The target is a GIY-YIG domain-containing protein, and the binder is an antibody Fv.

Target sequence: MTAAVYMLRCADGSYYVGSTSAEDRERRLLEHQSGAYRGYTYSRRPVELVWSEEFDRLTDAYAAEHQIKGWSRAKKEALIRGDWAAIRELAKRR

Starting design: VH: QVQLQQSGPRLVRPSQTLSLTCAISGDSISNTNAEWSWIRQSPSRGLEWLGRTTFRIFWYNYYAVSVKSRITVNPDTSRNQFTLQLNSVTPEDTALYYCARAIRYSYGKYMFDYWGQGTLVTVSS VL: QSALTQPASVSGSPGQSITISCTGTSSDDVDIDSVSWYQQHPDKAPKVLLYDVSKRASGVSSRFSGSKSGNTASLTISGLQAEDQADYHCSSRTSDALDVFGGGTKLTVL

Computed backbone of the complex, before any changes:
Amino acid sequence: MTAAVYMLRCADGSYYVGSTSAEDRERRLLEHQSGAYRGYTYSRRPVELVWSEEFDRLTDAYAAEHQIKGWSRAKKEALIRGDWAAIRELAKRR
Amino acid sequence: QVQLQQSGPRLVRPSQTLSLTCAISGDSISNTNAEWSWIRQSPSRGLEWLGRTTFRIFWYNYYAVSVKSRITVNPDTSRNQFTLQLNSVTPEDTALYYCARAIRYSYGKYMFDYWGQGTLVTVSS
Amino acid sequence: QSALTQPASVSGSPGQSITISCTGTSSDDVDIDSVSWYQQHPDKAPKVLLYDVSKRASGVSSRFSGSKSGNTASLTISGLQAEDQADYHCSSRTSDALDVFGGGTKLTVL
Repeated sequence: MTAAVYMLRCADGSYYVGSTSAEDRERRLLEHQSGAYRGYTYSRRPVELVWSEEFDRLTDAYAAEHQIKGWSRAKKEALIRGDWAAIRELAKRR
Repeated sequence: QVQLQQSGPRLVRPSQTLSLTCAISGDSISNTNAEWSWIRQSPSRGLEWLGRTTFRIFWYNYYAVSVKSRITVNPDTSRNQFTLQLNSVTPEDTALYYCARAIRYSYGKYMFDYWGQGTLVTVSS
Repeated sequence: QSALTQPASVSGSPGQSITISCTGTSSDDVDIDSVSWYQQHPDKAPKVLLYDVSKRASGVSSRFSGSKSGNTASLTISGLQAEDQADYHCSSRTSDALDVFGGGTKLTVL
């Protein structure tokens, strides 16, 4: 079973990172938009999908989600544009 | 156009490590829509998928159960290539070895759309 | 031991249709809905013919078609031609995200 990690840009400019089964990703995005999901994004609608990736193992997706949640805004922005060189450089500053 | 060019020795002695290289042109090894596999072929076993390396946000490796104790597939982003290392080989590892790209056409679904030219590796003393 | 079973050989005459089967063995691990098919001529690397059971790869003749029923995917070649003489391999992915190939089928054009 394939899992997905996704990032939403919220109306206040913040980012939400979540994970779901890959086949449920589109339904989960509709739940965020419609207000069926009462978490972080509810009061920050509308939301926009700005990045997504699939993973072949659920444990890899959970690990990736937790890593990305902890990333700085600069690293999240680099991820959105696919700039892996920037992500590697930003990681070295620690 | 994507091309996969293989290199490596054709004769390996039993108990040694088989090492092959697949150089990629026309695509990046870090292409998140692609997976980079080694596949071998012998008359007795037909096509046998050995393993792959794949870049998403990290490098992930998947190996066939039959070889997972002996195999390593390594990406080399600076040279845009990936390698196969198969340890402790026996004559049963004699085969025609291919590298291949698998491309995503739907979530969780891939096809092997580009193959290397093949390298016949003989394991004998 | 492969999780996908193919007949070892199939034969047909020019102009006929032939079908090659690819059956998931007693395991529930293989996704028959994502089977791909590869053609391999002697001394050549395999070349993708079909993916997603029935979709043709770029440049592949409409004489090649795919279907599934139950736990079996099928490759059908209509209007059989001499150049279709080759080995044919099916492939899919297990629930553990491992790729598998069937044992291969040698097609002889009589």

The target's site combines an acidic stretch (E53, E54, D56, D60) with a hydrophobic patch (W51, F55, I68, W84). Binder residues are marked heavy or light and numbered sequentially along each chain. Each trial alters the parent, the best design so far. All structures and outcomes here come from computation, not experiment.

## Trial 1: Heavy R104K + Y107H

Problem: Heavy R104 forms salt bridges with target E53 and E54, while heavy Y107 rests against target A22 and E54. Is R104K + Y107H predicted to be the better binder?

Solution: No, it is predicted comparable, and the parent stays. Lysine keeps the bridge to target E54 and histidine hydrogen-bonds to it, perhaps offsetting the lost contacts.

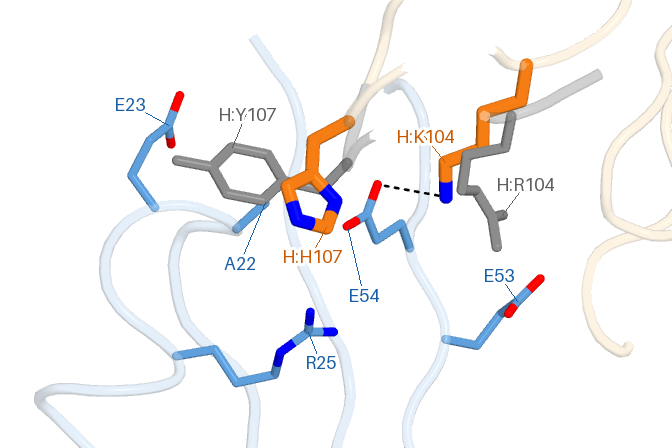
Heavy R104K + Y107H near target A22, E53 and E54, with old side chains gray, new ones orange and the target blue. Here and below, any dashes link polar atoms that lie close in one sampled model; the description keeps to bonds found in a majority of the models.

## Trial 2: Heavy G108F

Problem: The backbone of heavy G108 hydrogen-bonds to target E54. Does G108F gain or lose affinity?

Solution: It loses predicted affinity, and no reliable bound structure emerges. The loop may need glycine's small size or flexibility to make that bond.

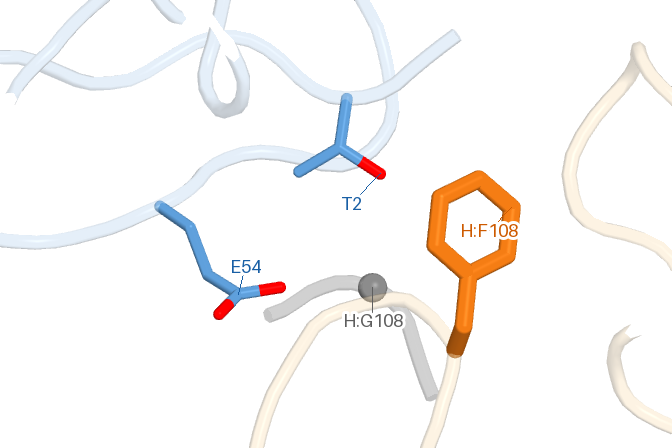
Heavy G108F laid onto the parent's pose, near target T2 and E54.

## Trial 3: Heavy R52K + R104G

Problem: Heavy R52 pairs with target D56, and heavy R104 with target E53 and E54. A colleague thinks R52K + R104G binds more poorly. Is that so?

Solution: Yes, predicted binding is far poorer, with no dependable pose. Glycine cannot form salt bridges, a likely cost, though the shorter lysine may contribute.

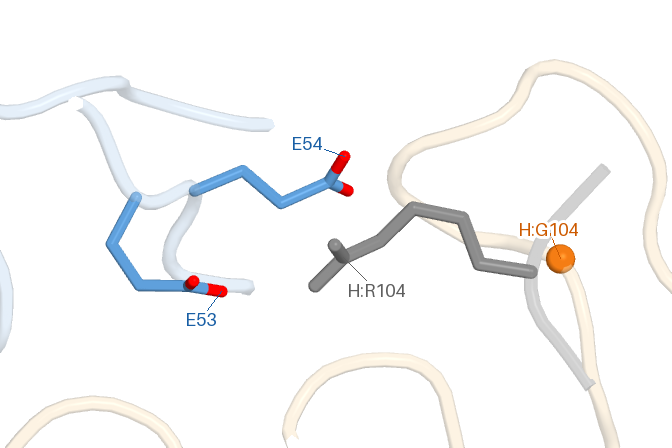
Heavy R104G laid onto the parent's pose, beside target E53 and E54.

## Trial 4: Heavy F55V + Y60W

Problem: Heavy F55 leans on target W84, and heavy Y60 on target F55 and D60. How would you characterise F55V + Y60W?

Solution: Very unfavourable: modelled binding suffers badly, and the pose is uncertain. Valine may be too short, tryptophan too bulky, or both.

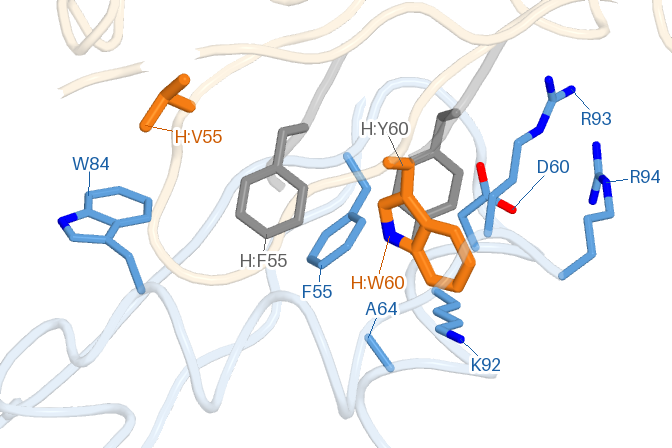
Heavy F55V + Y60W with target F55, D60 and W84.

## Trial 5: Heavy Y60I

Problem: Heavy Y60 lies against target F55 and D60. Does Y60I sacrifice binding strength?

Solution: No, predicted strength improves, making this the parent. Isoleucine keeps both contacts. Nearby, heavy F58 trades target Q67 for A63 and A64, and heavy I57 leaves target F55. A smaller hydrophobic side chain may let this loop, CDR-H2, settle better against the target's helix.

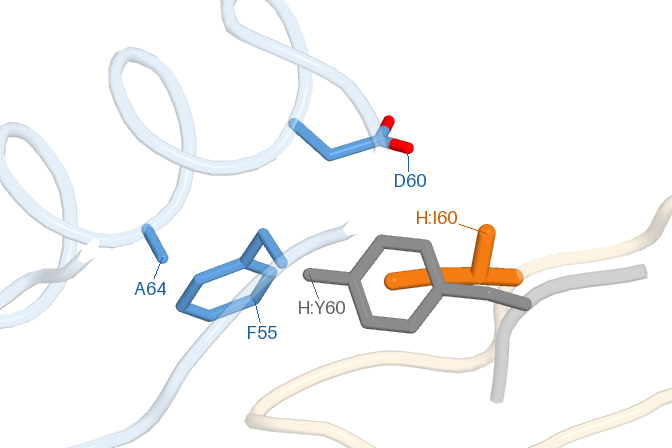
Heavy Y60I with target F55, D60 and A64.

## Trial 6: Heavy I60R + Y107S

Problem: Heavy I60 touches target F55 and D60. Heavy Y107 now contacts target T2, A22 and E54 and hydrogen-bonds to the A3 backbone. Is I60R + Y107S predicted to bind better?

Solution: No, it is predicted far worse and cannot be placed reliably. Arginine puts charge beside an aromatic ring while serine gives up packing surface, and either could be responsible.

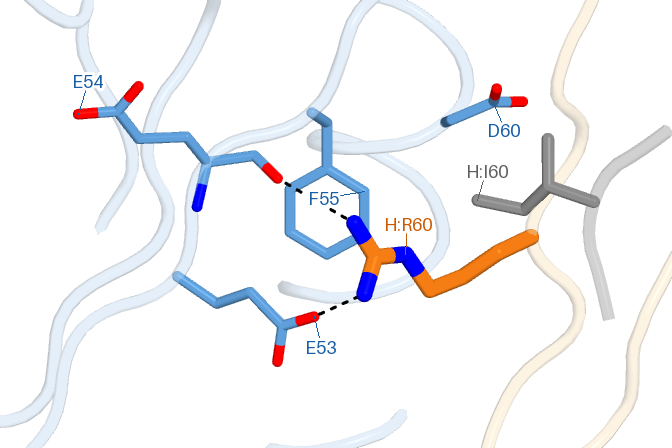
Heavy I60R near target F55 and D60.

## Trial 7: Heavy I57M + Y107T

Problem: Heavy I57 nestles among target W51, A64, I68, W71 and W84, while heavy Y107 meets target T2, A3, A22 and E54. Does I57M + Y107T gain or lose affinity?

Solution: Neither; computed affinity is conserved, and the parent stays. Methionine fills the same pocket and adds target Q67. Threonine loses target A3 and A22 but hydrogen-bonds to E54, plausibly an even trade.

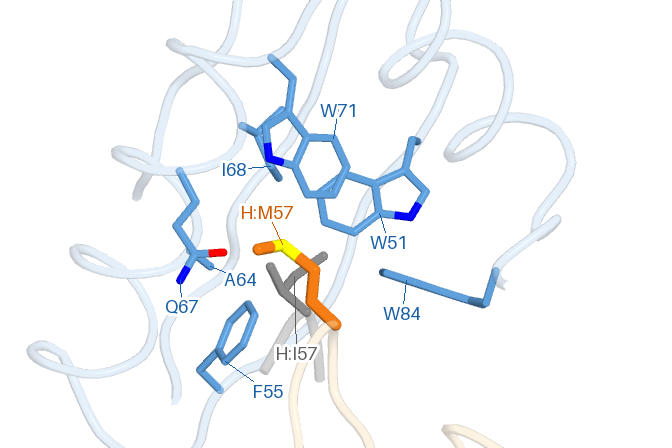
Heavy I57M among target W51, I68, W71 and W84.

## Trial 8: Heavy F58K

Problem: Heavy F58 covers target D60, A63 and A64. Would you agree with a colleague who expects F58K to weaken binding?

Solution: Yes, the prediction agrees. Lysine only grazes target A63 and Q67, and new backbone hydrogen bonds elsewhere do not compensate. The alanine surface probably prefers a flat hydrophobic ring.

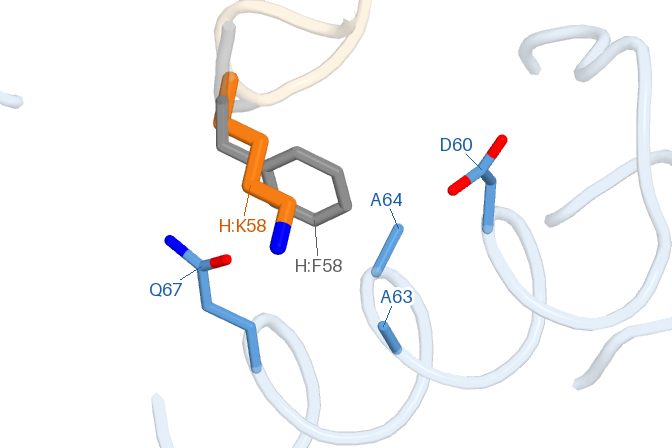
Heavy F58K with target D60, A63, A64 and Q67.

## Trial 9: Heavy I57L + I60N

Problem: Heavy I57 occupies the tryptophan-lined pocket, and heavy I60 contacts target F55 and D60. What is the effect of I57L + I60N?

Solution: Strongly unfavourable for predicted binding, leaving no trustworthy pose. Polar asparagine may suit target F55 poorly, although leucine's different branching could also matter.

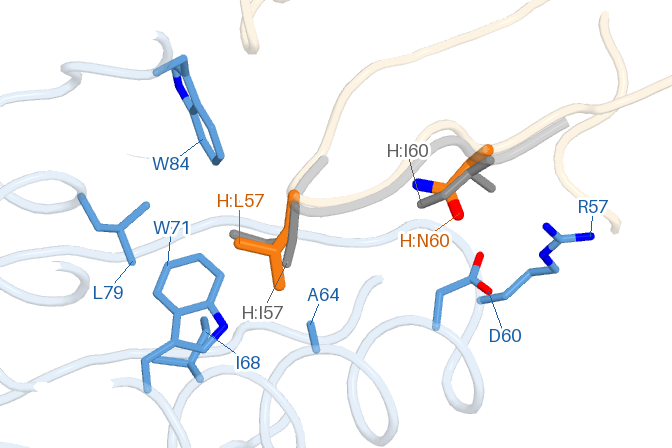
Heavy I57L + I60N near target D60, I68, W71 and W84.

## Trial 10: Light D96W

Problem: Light D96, in CDR-L3, has no consistent contact with the target. Does D96W cost binding strength?

Solution: Yes, expected strength falls sharply, and the pose is unresolved. The parent's contacts do not explain why.

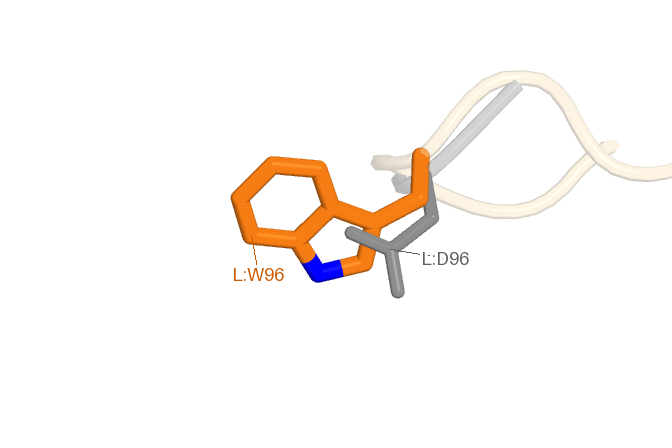
Light D96W laid onto the parent's pose, with no target residue close enough to draw.

## Trial 11: Heavy Y107D

Problem: Heavy Y107, in CDR-H3, touches target T2, A3, A22 and E54. Is Y107D predicted to be the better binder?

Solution: No, it is predicted far worse, without a convincing pose. Histidine and threonine are tolerated here in paired swaps, so repulsion from target E54 seems likelier than ring loss alone.

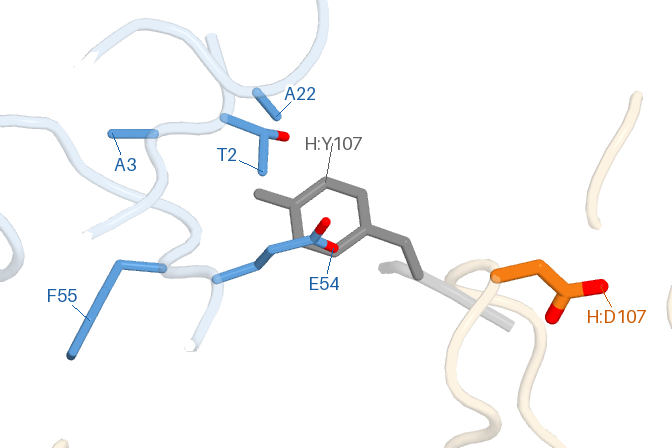
Heavy Y107D laid onto the parent's pose, near target T2, A22 and E54.

## Trial 12: Heavy T32R + F55I

Problem: Heavy T32 brushes target E53 and W84, and heavy F55 presses against that same tryptophan. Does affinity rise or fall with T32R + F55I?

Solution: Modelled affinity falls. Arginine reaches target W84 but sits near the positive R88, while isoleucine makes no lasting contact. Repulsion and lost aromatic packing are both plausible causes.

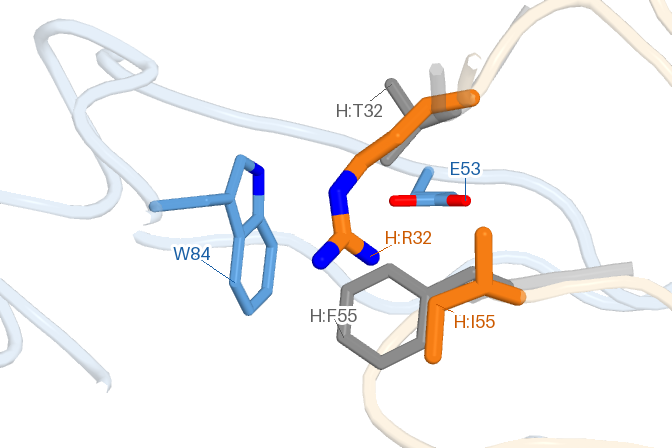
Heavy T32R + F55I with target E53 and W84.

## Trial 13: Heavy S30Y + Y107F

Problem: Heavy S30 has no stable target contact, while heavy Y107 packs against the target and bonds to its A3 backbone. A colleague suspects S30Y + Y107F binds more poorly. What do you think?

Solution: It is predicted to bind more strongly and becomes the parent. The new tyrosine lies against target R88 and hydrogen-bonds to it. Phenylalanine gives up the backbone bond and sits against target A22 and R25. The added anchor may help, but neither swap is tested alone.

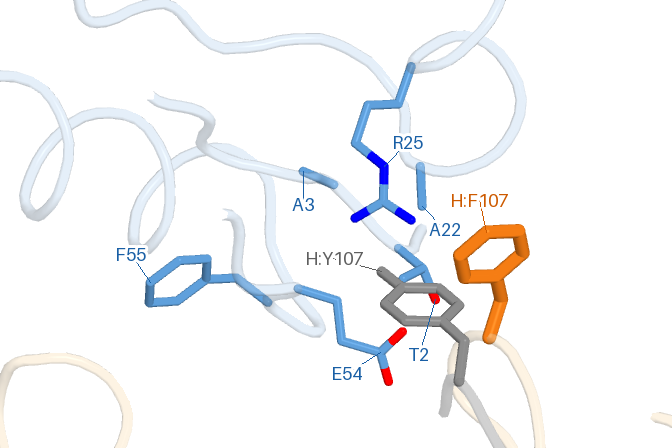
Heavy Y107F near target A3, A22, R25 and E54.

## Trial 14: Heavy Y30R + Y110F

Problem: Heavy Y30 hydrogen-bonds to target R88, and heavy Y110 to target E54. How does Y30R + Y110F affect binding?

Solution: Unfavourably: predicted binding suffers. Arginine touches target W84 but brings like charge near R88, and phenylalanine merely skims target D56. Both hydrogen bonds disappear, so either swap may be responsible.

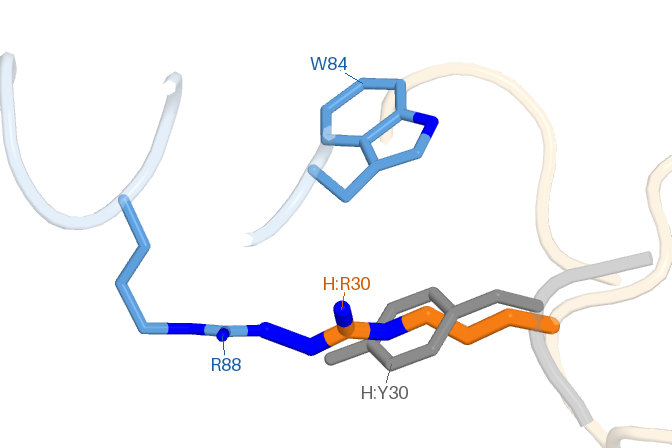
Heavy Y30R with target W84 and R88.

## Trial 15: Heavy E35K + R56K

Problem: Heavy E35 lies near target D56, another acid. Heavy R56 bridges to target E53 and contacts target F55. Does E35K + R56K sacrifice binding strength?

Solution: No, predicted strength improves greatly, and both swaps carry forward. Heavy K35 forms a salt bridge with target D56. Heavy K56 keeps arginine's contacts and adds a hydrogen bond to the target E54 backbone, though heavy R104 loses its bridge to target E53. Turning repulsion into attraction is a likely reason, but the swaps' contributions cannot be separated.

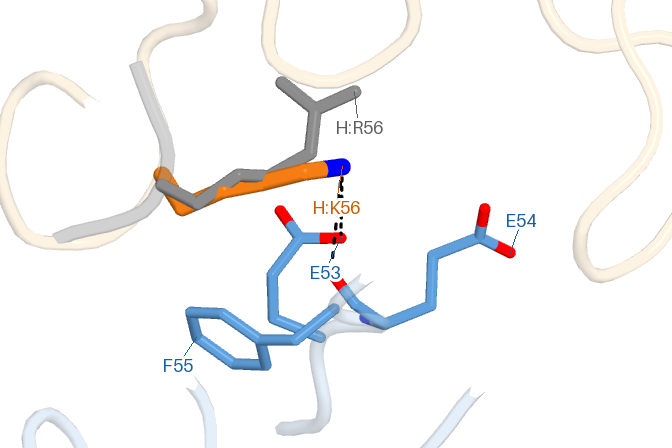
Heavy R56K beside target E53, E54 and F55.

## Trial 16: Heavy I60L

Problem: Heavy I60 rests on target F55 and D60. Is I60L predicted to bind better?

Solution: No, it is predicted comparable, so the parent stays. Leucine makes the same contacts, suggesting that size and hydrophobicity matter more here than branching.

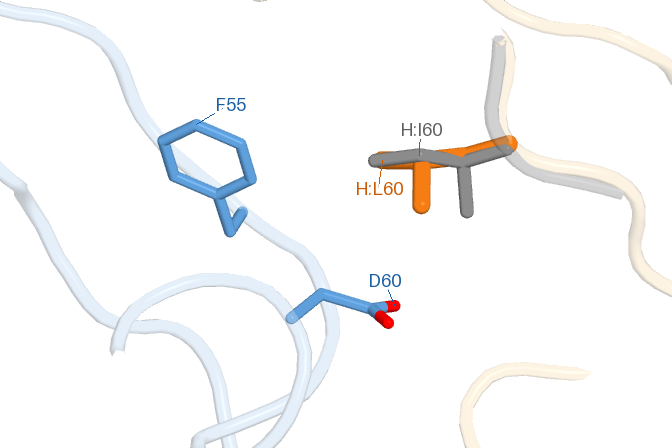
Heavy I60L with target F55 and D60.

## What this target wants

The best design carries heavy S30Y + E35K + R56K + Y60I + Y107F and is predicted to bind far better than the start.

Final design: VH: QVQLQQSGPRLVRPSQTLSLTCAISGDSIYNTNAKWSWIRQSPSRGLEWLGRTTFKIFWINYYAVSVKSRITVNPDTSRNQFTLQLNSVTPEDTALYYCARAIRYSFGKYMFDYWGQGTLVTVSS VL: QSALTQPASVSGSPGQSITISCTGTSSDDVDIDSVSWYQQHPDKAPKVLLYDVSKRASGVSSRFSGSKSGNTASLTISGLQAEDQADYHCSSRTSDALDVFGGGTKLTVL

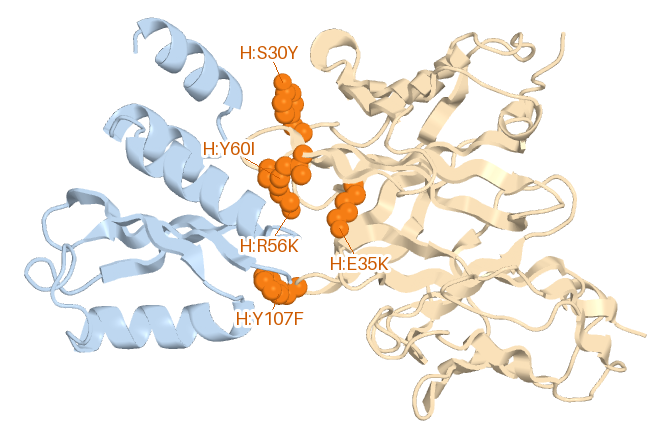
The final complex, with the target pale blue, the binder pale orange and side chains that differ from the start as orange spheres.

Along the acidic stretch, the predictions favor positive partners: heavy K35, heavy R52 and light R93 for target D56, heavy K56 for target E53, and heavy R104 for target E54. Heavy G108 and Y110 add hydrogen bonds to target E54, and heavy Y30 supplies one to target R88.

For packing, they favor aromatic rings at heavy 55 and 58, isoleucine or methionine at heavy 57, and isoleucine or leucine at heavy 60. Heavy 107 carries phenylalanine but accepts several uncharged side chains.

They disfavor an acid at heavy 107, lysine at heavy 58, and large rings at heavy 108 or light 96. Less certainly, the paired swaps warn against placing positive charge near target R88 or leaving negative charge beside target D56.